Substitutions in a nanobody directed at a ChrR-like cupin

The site on this bacterial ChrR-like cupin domain-containing protein poses a mixed chemical problem. Its strands present backbone groups that need hydrogen-bond partners, set among hydrophobic and charged side chains, while an adjoining loop rich in glycine and alanine offers few side chains to grip. The binder is a 120-residue nanobody.

Target sequence: MNEAIQRQTAEMPWRAFPDAPGVSYKTLRKHEGGGLSLLLRFAPGASYHPHRHPGGEEYFVLEGELDDLGRAWAKGSYLWHPPGSVHRPSSRAGAVVLVILPQAVELLAGGAGYDA

Starting nanobody: EVQLVESGGGVVQPGRSLRLSCAASGFTFSDWRMHWVRQAPGKGLEWIGWIDQLFILKYNPSLKSLVTISRDDSTNTLYLQMNSLRAEDTAIYYCARSDPDKLPMDMDYWGKGTLVTVSS

Backbone model:
Amino acid sequence: MNEAIQRQTAEMPWRAFPDAPGVSYKTLRKHEGGGLSLLLRFAPGASYHPHRHPGGEEYFVLEGELDDLGRAWAKGSYLWHPPGSVHRPSSRAGAVVLVILPQAVELLAGGAGYDA
Amino acid sequence: EVQLVESGGGVVQPGRSLRLSCAASGFTFSDWRMHWVRQAPGKGLEWIGWIDQLFILKYNPSLKSLVTISRDDSTNTLYLQMNSLRAEDTAIYYCARSDPDKLPMDMDYWGKGTLVTVSS
């Protein structure tokens, strides 16, 4: 029962966020307790919604550049956002990012639902 | 057959907390966005929030300080934690699902609801 999880991500389809144009994902693993490991792809010029990470976030830029914390983070960049962090990532150049989330993410604005 | 069954409703005093559950069956729960919605007597539906298949949460801003939504994919259960309850929180509470590949507010199946009454 305790088997390693194996993914050939090049063979997996990208799935779109219907309410975040230009942002897509591949789910790698759902963690026990509500965490997630995924690939995120930003088309050039795309951004994701402002959100909070109650459990923090780790990410590693695999391709392109991710605009975050007022800077562009190129391929090879590792970032850790501590628990409770709020940010709104985007990418002018486009990016692919490995993301590891220990807990659920809370959208603060944007996304479908009762915004205003 | 898809089923969503809410439980945990009842009479509770103002200022208290209550946790509602929604048991899901007949579909792959872990692949779906799940919602809580309530309807107070004589009022329209009020959306509370959703948690999707990626554990992304969105709340109605007017209720955000009062509620917490969570899910347990191992037990196919959606939860609503409500704190500091007031008389105006008296309502039938529904869970519902929406396809994460479609518009989030296109809820295609609803439970029958559970009644919460906040009264002295």

All structures and effects on binding are a prediction model's estimates, presumably reasonable but not measured. Numbering is sequential along each chain and follows no antibody scheme, and residues belong to the binder unless marked as the target's. Each mutant is made from, and compared with, the best design so far, called the template.

In the starting design, CDR2 pairs its backbone with target V105 and L107. CDR3 reaches target R15, A112 and G113, and framework residues meet the target's C-terminal tail.

Mutant 1. Here L to Q at position 54 and I to M at position 56 are examined. Predicted binding is greatly diminished. In the template, L54 lies against target F17, Y25 and L36, and I56 against target L107. The mutant cannot be placed reliably on the target. A polar amide plausibly suits that hydrophobic cluster poorly, although either substitution could be responsible.

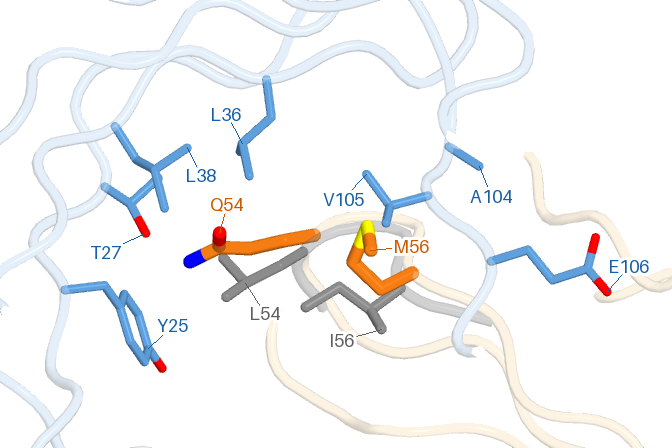
L to Q at position 54 and I to M at position 56, overlaid on the template pose, with old side chains gray, new ones orange and target residues, including Y25, L36 and V105, blue. Only one of the repeated predictions is pictured each time, with dashes for its possible hydrogen bonds; some don't hold up in repeat predictions, and the text doesn't count them.

Mutant 2. With K to T at position 58, predicted binding comes out about equal to that of the template, which is retained. K58 rests on target L107, hydrogen-bonds to the backbone of target G110 and forms a salt bridge with target D115. The shorter threonine only grazes target L107 and G111. Either the lysine's polar contacts are worth little, or new CDR3 contacts with target P18 and D19 compensate.

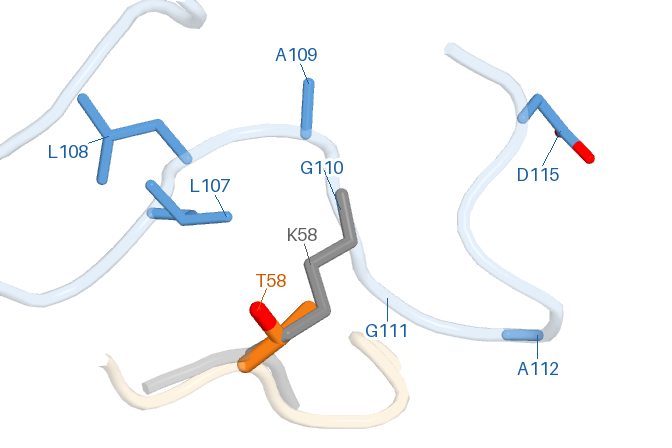
K to T at position 58, beside target L107, G110, G111 and D115.

Mutant 3. In terms of modelled binding, P to Y at position 100 with D to Y at position 101 is a large step backward. P100 has only marginal contact with target R15 and P18, while D101 forms a salt bridge with that arginine. No dependable complex emerges for the mutant. The lost charge, the added bulk and the removal of proline's constraint on CDR3 are all possible causes.

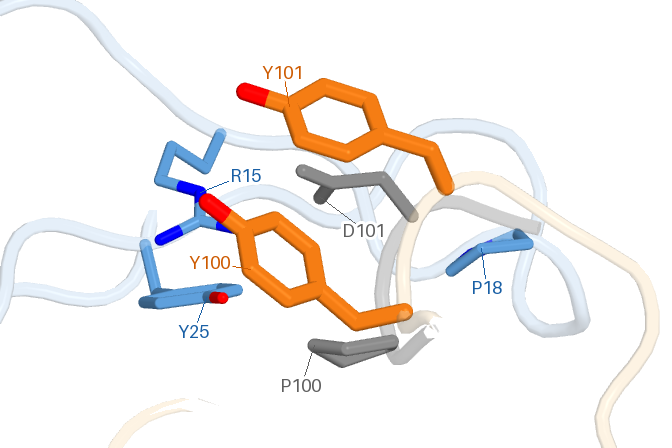
P to Y at position 100 and D to Y at position 101, overlaid on the template pose near target R15, P18 and Y25.

Mutant 4. Given K to W at position 58, the model would expect improved binding. Tryptophan gives up the lysine's hydrogen bond and salt bridge but lies against target L107 and G111. A broad, flat ring may suit this loop because glycine leaves the backbone open to close approach. P104 also gains contact with target D19. This mutant becomes the template.

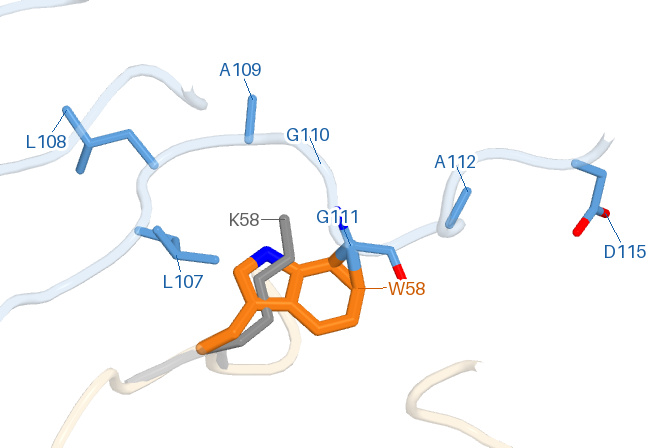
K to W at position 58, with target L107 through A112 and D115.

Mutant 5. In the mutant with D to Q at position 101, predicted recognition of the target equals that of the template. The salt bridge to target R15 disappears, and glutamine merely brushes target P18. The bridge thus appears dispensable, so its loss alone is unlikely to explain mutant 3. The template keeps D101.

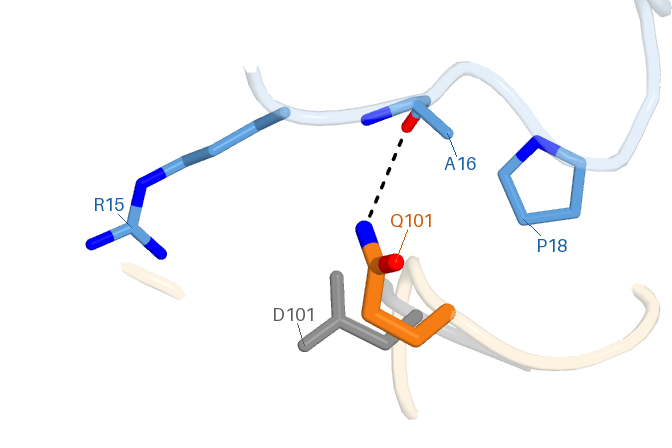
D to Q at position 101, near target R15, A16 and P18.

Mutant 6. Here Q to H at position 53 and L to W at position 103 are examined. Computed binding is enhanced. Histidine preserves the glutamine's hydrogen bond to target Y25 and the backbone hydrogen bond to target K30. Whereas L103 scarcely reaches the target, W103 lies against target P18, D19 and A112. Spanning these separate loops is a plausible source of the gain, but neither substitution is tested alone. Both enter the template.

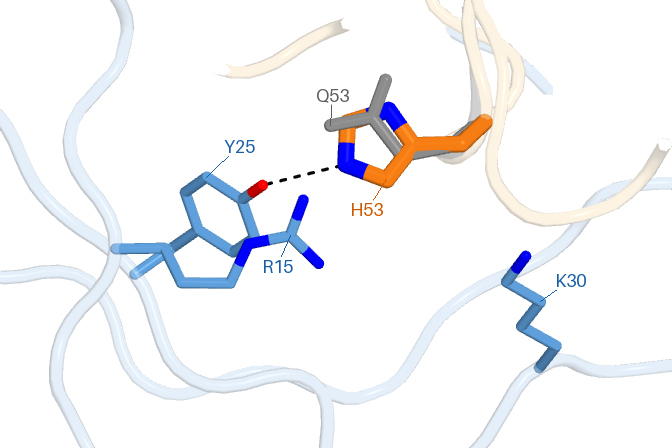
Q to H at position 53, with target R15, Y25 and K30.

Mutant 7. With I to W at position 56 and W to Y at position 103, predicted binding comes out much weaker than for the template. Position 56 exchanges contact with target F17 and L107 for target L36, Y48, L101 and V105. Y103 keeps target A112 but releases target P18 and D19. The bulk at 56 may disturb the seating of CDR2, or the smaller ring at 103 may fail to span the loops.

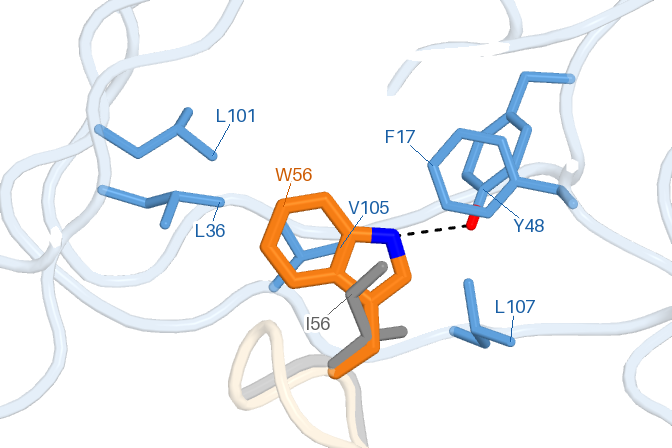
I to W at position 56, among target F17, L36, Y48, L101, V105 and L107.

Mutant 8. In terms of predicted binding, F to Y at position 55 with W to K at position 58 is neither a gain nor a loss. Y55 keeps the phenylalanine's contacts with target G34 and A104 and adds target G35. Lysine retains target L107 and bonds to the backbone of target G110, but lacks the tryptophan's wider coverage of the loop. In view of mutant 4, tyrosine may offset a loss at 58, or W58 may matter less in this background. The template is unchanged.

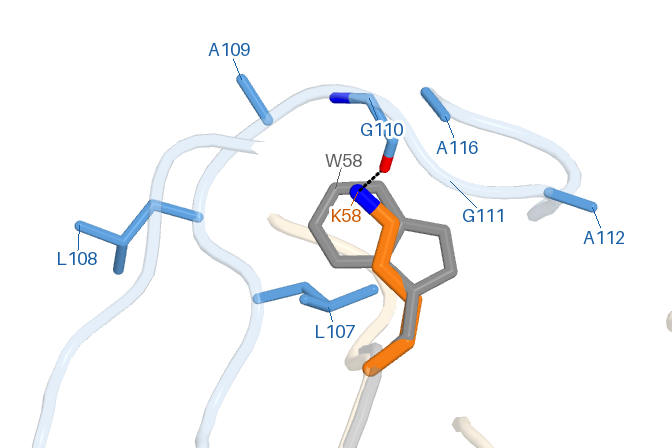
W to K at position 58, along target L107 through A112.

Mutant 9. Given Y to F at position 59, the model would expect essentially unaltered binding. Y59 rests against target E106, which phenylalanine only skims. The hydroxyl therefore seems to contribute little, and the substitution is not carried forward.

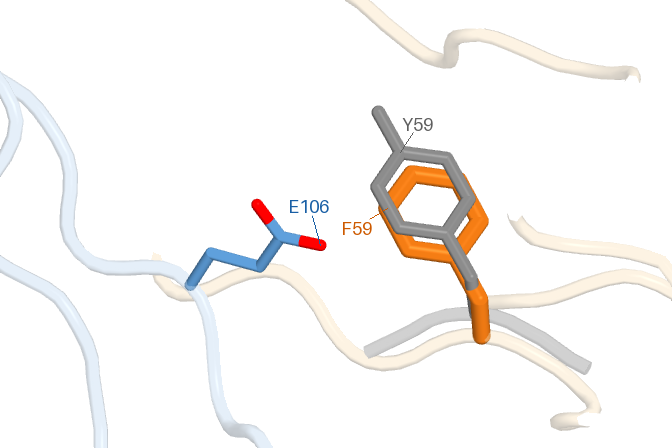
Y to F at position 59, beside target E106.

Mutant 10. In the mutant with L to R at position 54, predicted recognition is far poorer than in the template. Leucine fits against target F17, Y25 and L36, whereas the arginine mutant has no well-defined binding mode. This substitution isolates position 54 and suggests that the hydrophobic cluster cannot accommodate a long, charged side chain.

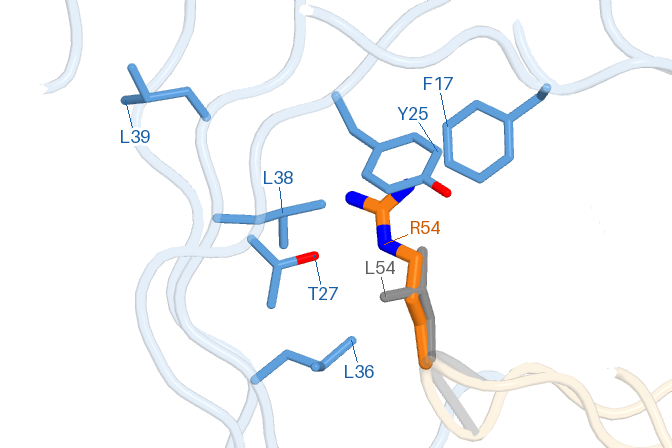
L to R at position 54, overlaid on the template pose near target F17, Y25 and L36.

Mutant 11. Here K to V at position 102 and P to D at position 104 are examined. Modelled binding is essentially unaffected. Valine, like lysine, only grazes target P18. Aspartate loses the proline's contacts with target D19 and A112, while W50 shifts from target L107 to target G111 and A112, perhaps in compensation. Neither substitution is kept.

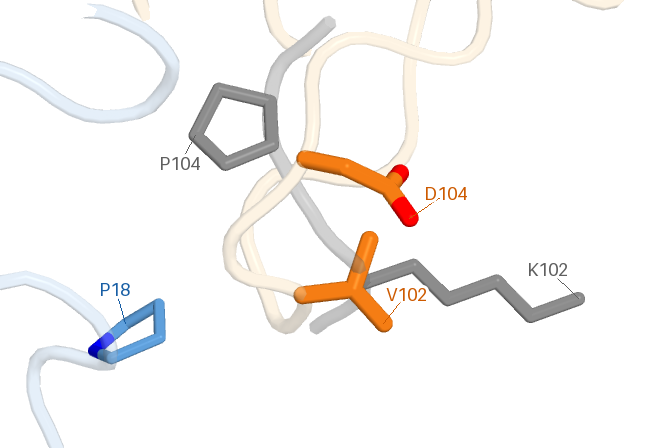
K to V at position 102 and P to D at position 104 near target P18, with the template overlaid on the mutant pose.

Mutant 12. With K to F at position 102 and P to D at position 104, predicted binding comes out far weaker than for the template. The mutant has no reliable placement on the target. It differs from mutant 11 only at 102, which implicates phenylalanine, at least alongside D104. The lysine's faint contact with target P18 does not explain this, though a bulky ring might alter the shape of CDR3.

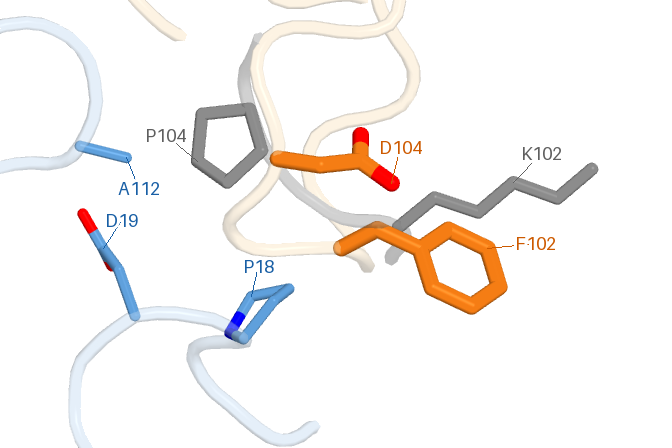
K to F at position 102 and P to D at position 104, overlaid on the template pose near target P18, D19 and A112.

Mutant 13. In terms of computed binding, L to I at position 57 with M to P at position 105 is an improvement over the template. I57 keeps the backbone pairing with target V105 and L107 and adds contact with target A104. P105 retains target A112 but loses target G113. Nearby, F55 regains its backbone hydrogen bond with target V105 and its contacts with target K30 and G35. Beta-branched isoleucine favors strand geometry and proline restricts loop motion, so either could help. Both enter the template.

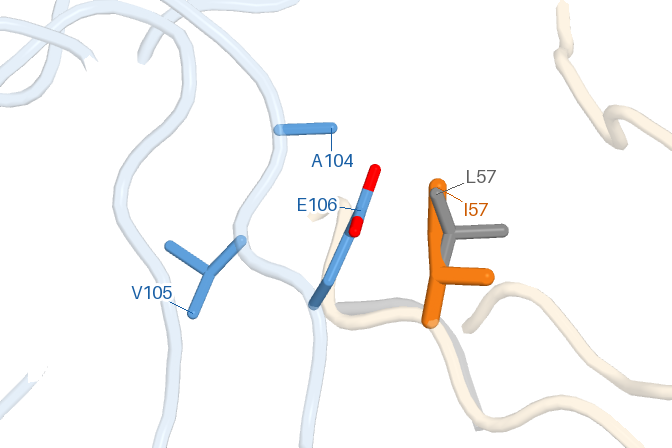
L to I at position 57, beside target A104, V105 and E106.

Mutant 14. Given L to Y at position 54 and W to L at position 103, the model would expect sharply diminished binding. In the template, L54 contacts target F17, Y25 and L36, and W103 covers target P18, D19, G111 and A112. The mutant's pose is too uncertain to assign new contacts. Tyrosine may crowd the first site, and leucine may be too small for the second.

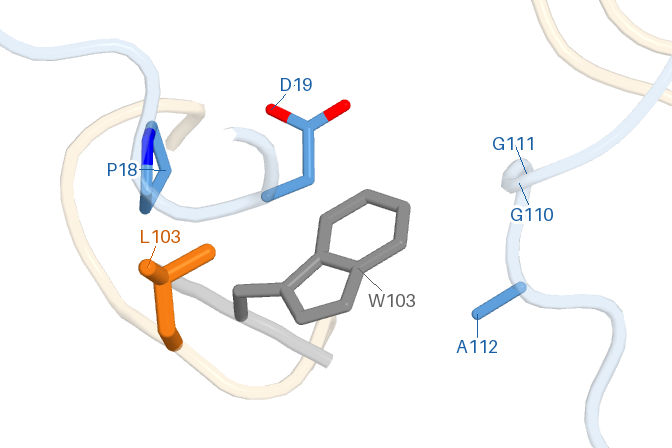
W to L at position 103, overlaid on the template pose near target P18, D19, G111 and A112.

Mutant 15. In the mutant with L to Y at position 54 and I to M at position 56, predicted recognition is much poorer than in the template. No trustworthy arrangement replaces the contacts of L54 with the hydrophobic cluster and of I56 with target L107, even though W103 is present. Tyrosine at 54 is a suspect shared with mutant 14, but methionine at 56 also occurs in mutant 1 and cannot be excluded.

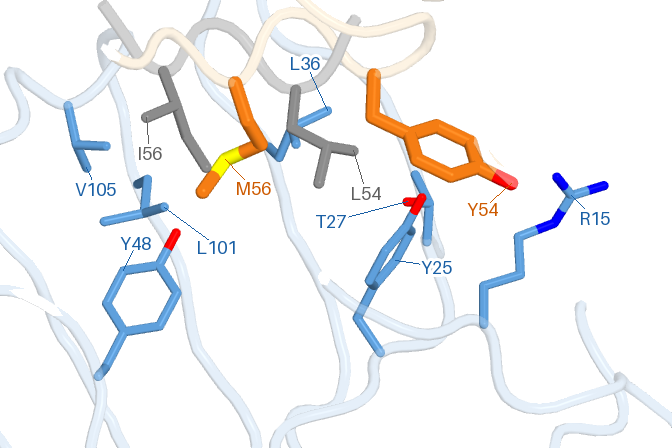
L to Y at position 54 and I to M at position 56, with target Y25, L36, Y48 and V105.

Mutant 16. Here D to S at position 106 is examined. Predicted binding is practically unaffected. Neither side chain makes lasting contact with the target, which suggests that the charge at this CDR3 position matters little. The template keeps D106.

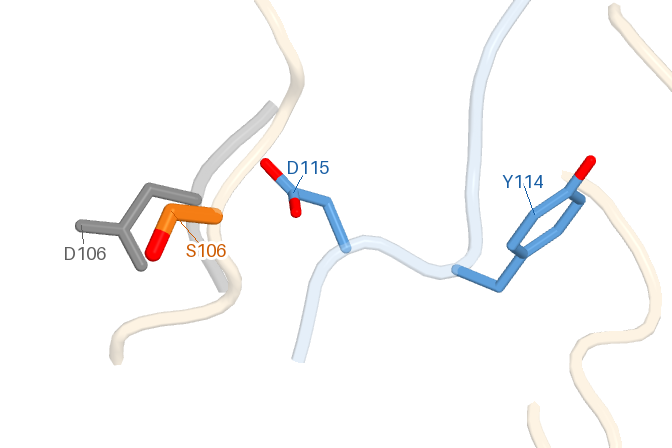
D to S at position 106, shown with target Y114 and D115.

Mutant 17. With H to I at position 35 and I to L at position 56, modelled binding comes out weaker than for the template. Position 35, in CDR1, has no persistent target contact in either form. L56 keeps target L107 and adds target V105, but W58 loses its hold on target L107, L108 and A109. Altered branching at 56 or an indirect effect from 35 could displace the tryptophan.

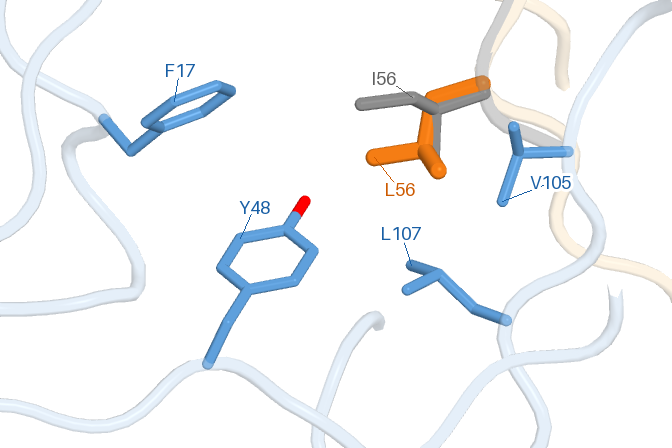
I to L at position 56, among target F17, Y48, V105 and L107.

Mutant 18. In terms of predicted binding, F to M at position 55 with P to N at position 104 is a step backward. Methionine preserves the backbone bond to target V105 and the contacts with target G34 and A104, but loses target K30 and G35. Asparagine gives up the proline's light touch on target A112. Since mutant 11 tolerates the loss of P104, the missing ring at 55 is the likelier cause, though it is not isolated.

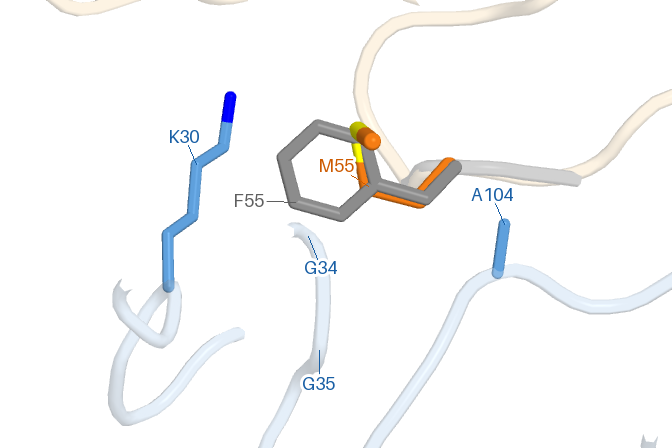
F to M at position 55, with target K30, G34, G35 and A104.

Mutant 19. Given W to Y at position 50 and I to R at position 57, the model would expect greatly diminished binding. W50 rests on target L107, whereas tyrosine only skims target D19 and L107. R57 maintains the backbone pairing but loses target A104, and F55 loses target G35 and A104 along with its bond to target V105. Either substitution could loosen the fit of CDR2, and neither is kept.

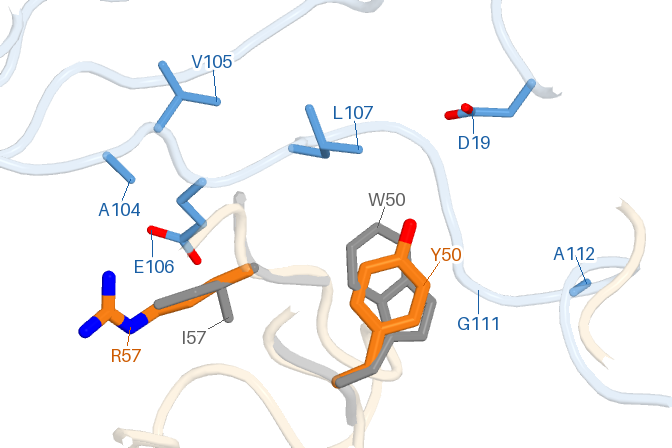
W to Y at position 50 and I to R at position 57, with target D19, A104, V105 and L107.

The best design overall is mutant 13, which has a confidently modelled interface and is predicted to bind far better than the starting nanobody. It carries Q to H at position 53, L to I at 57, K to W at 58, L to W at 103 and M to P at 105.

Final sequence: EVQLVESGGGVVQPGRSLRLSCAASGFTFSDWRMHWVRQAPGKGLEWIGWIDHLFIIWYNPSLKSLVTISRDDSTNTLYLQMNSLRAEDTAIYYCARSDPDKWPPDMDYWGKGTLVTVSS

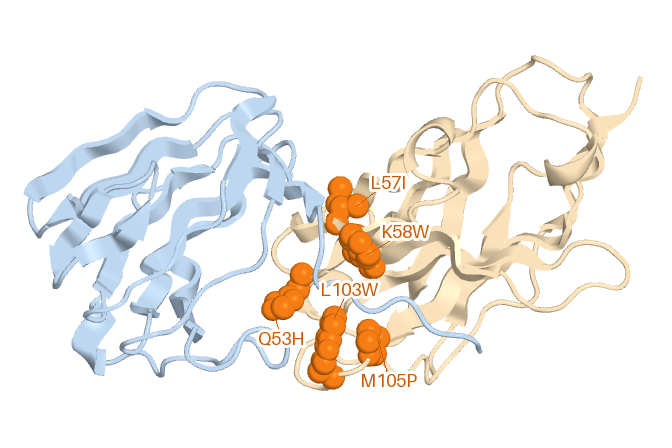
The final complex, with the target pale blue, the binder pale orange and side chains that differ from the start as orange spheres.

The predictions favor an interface carried by CDR2, paired through its backbone with target V105 and L107 and supported by closely fitting hydrophobic side chains. The preferred pattern has a hydrogen-bonding residue at 53 for target Y25, leucine at 54 for target F17, Y25 and L36, an aromatic ring at 55 over target G34 and G35, isoleucines at 56 and 57, and tryptophan at 50 against target L107. Tryptophans at 58 and 103 cover the glycine-rich loop, with the latter also reaching target P18 and D19. Several of these preferences rest only on paired substitutions.

The salt bridges from positions 58 and 101, the hydroxyl at 59 and the charge at 106 appear dispensable. The predictions argue most directly against arginine at 54, and against phenylalanine at 102 alongside D104. More tentatively, they disfavor polar or larger residues at 54, any of the tested replacements for I56, arginine at 57, loss of the ring at 55, and smaller side chains at 50 and 103.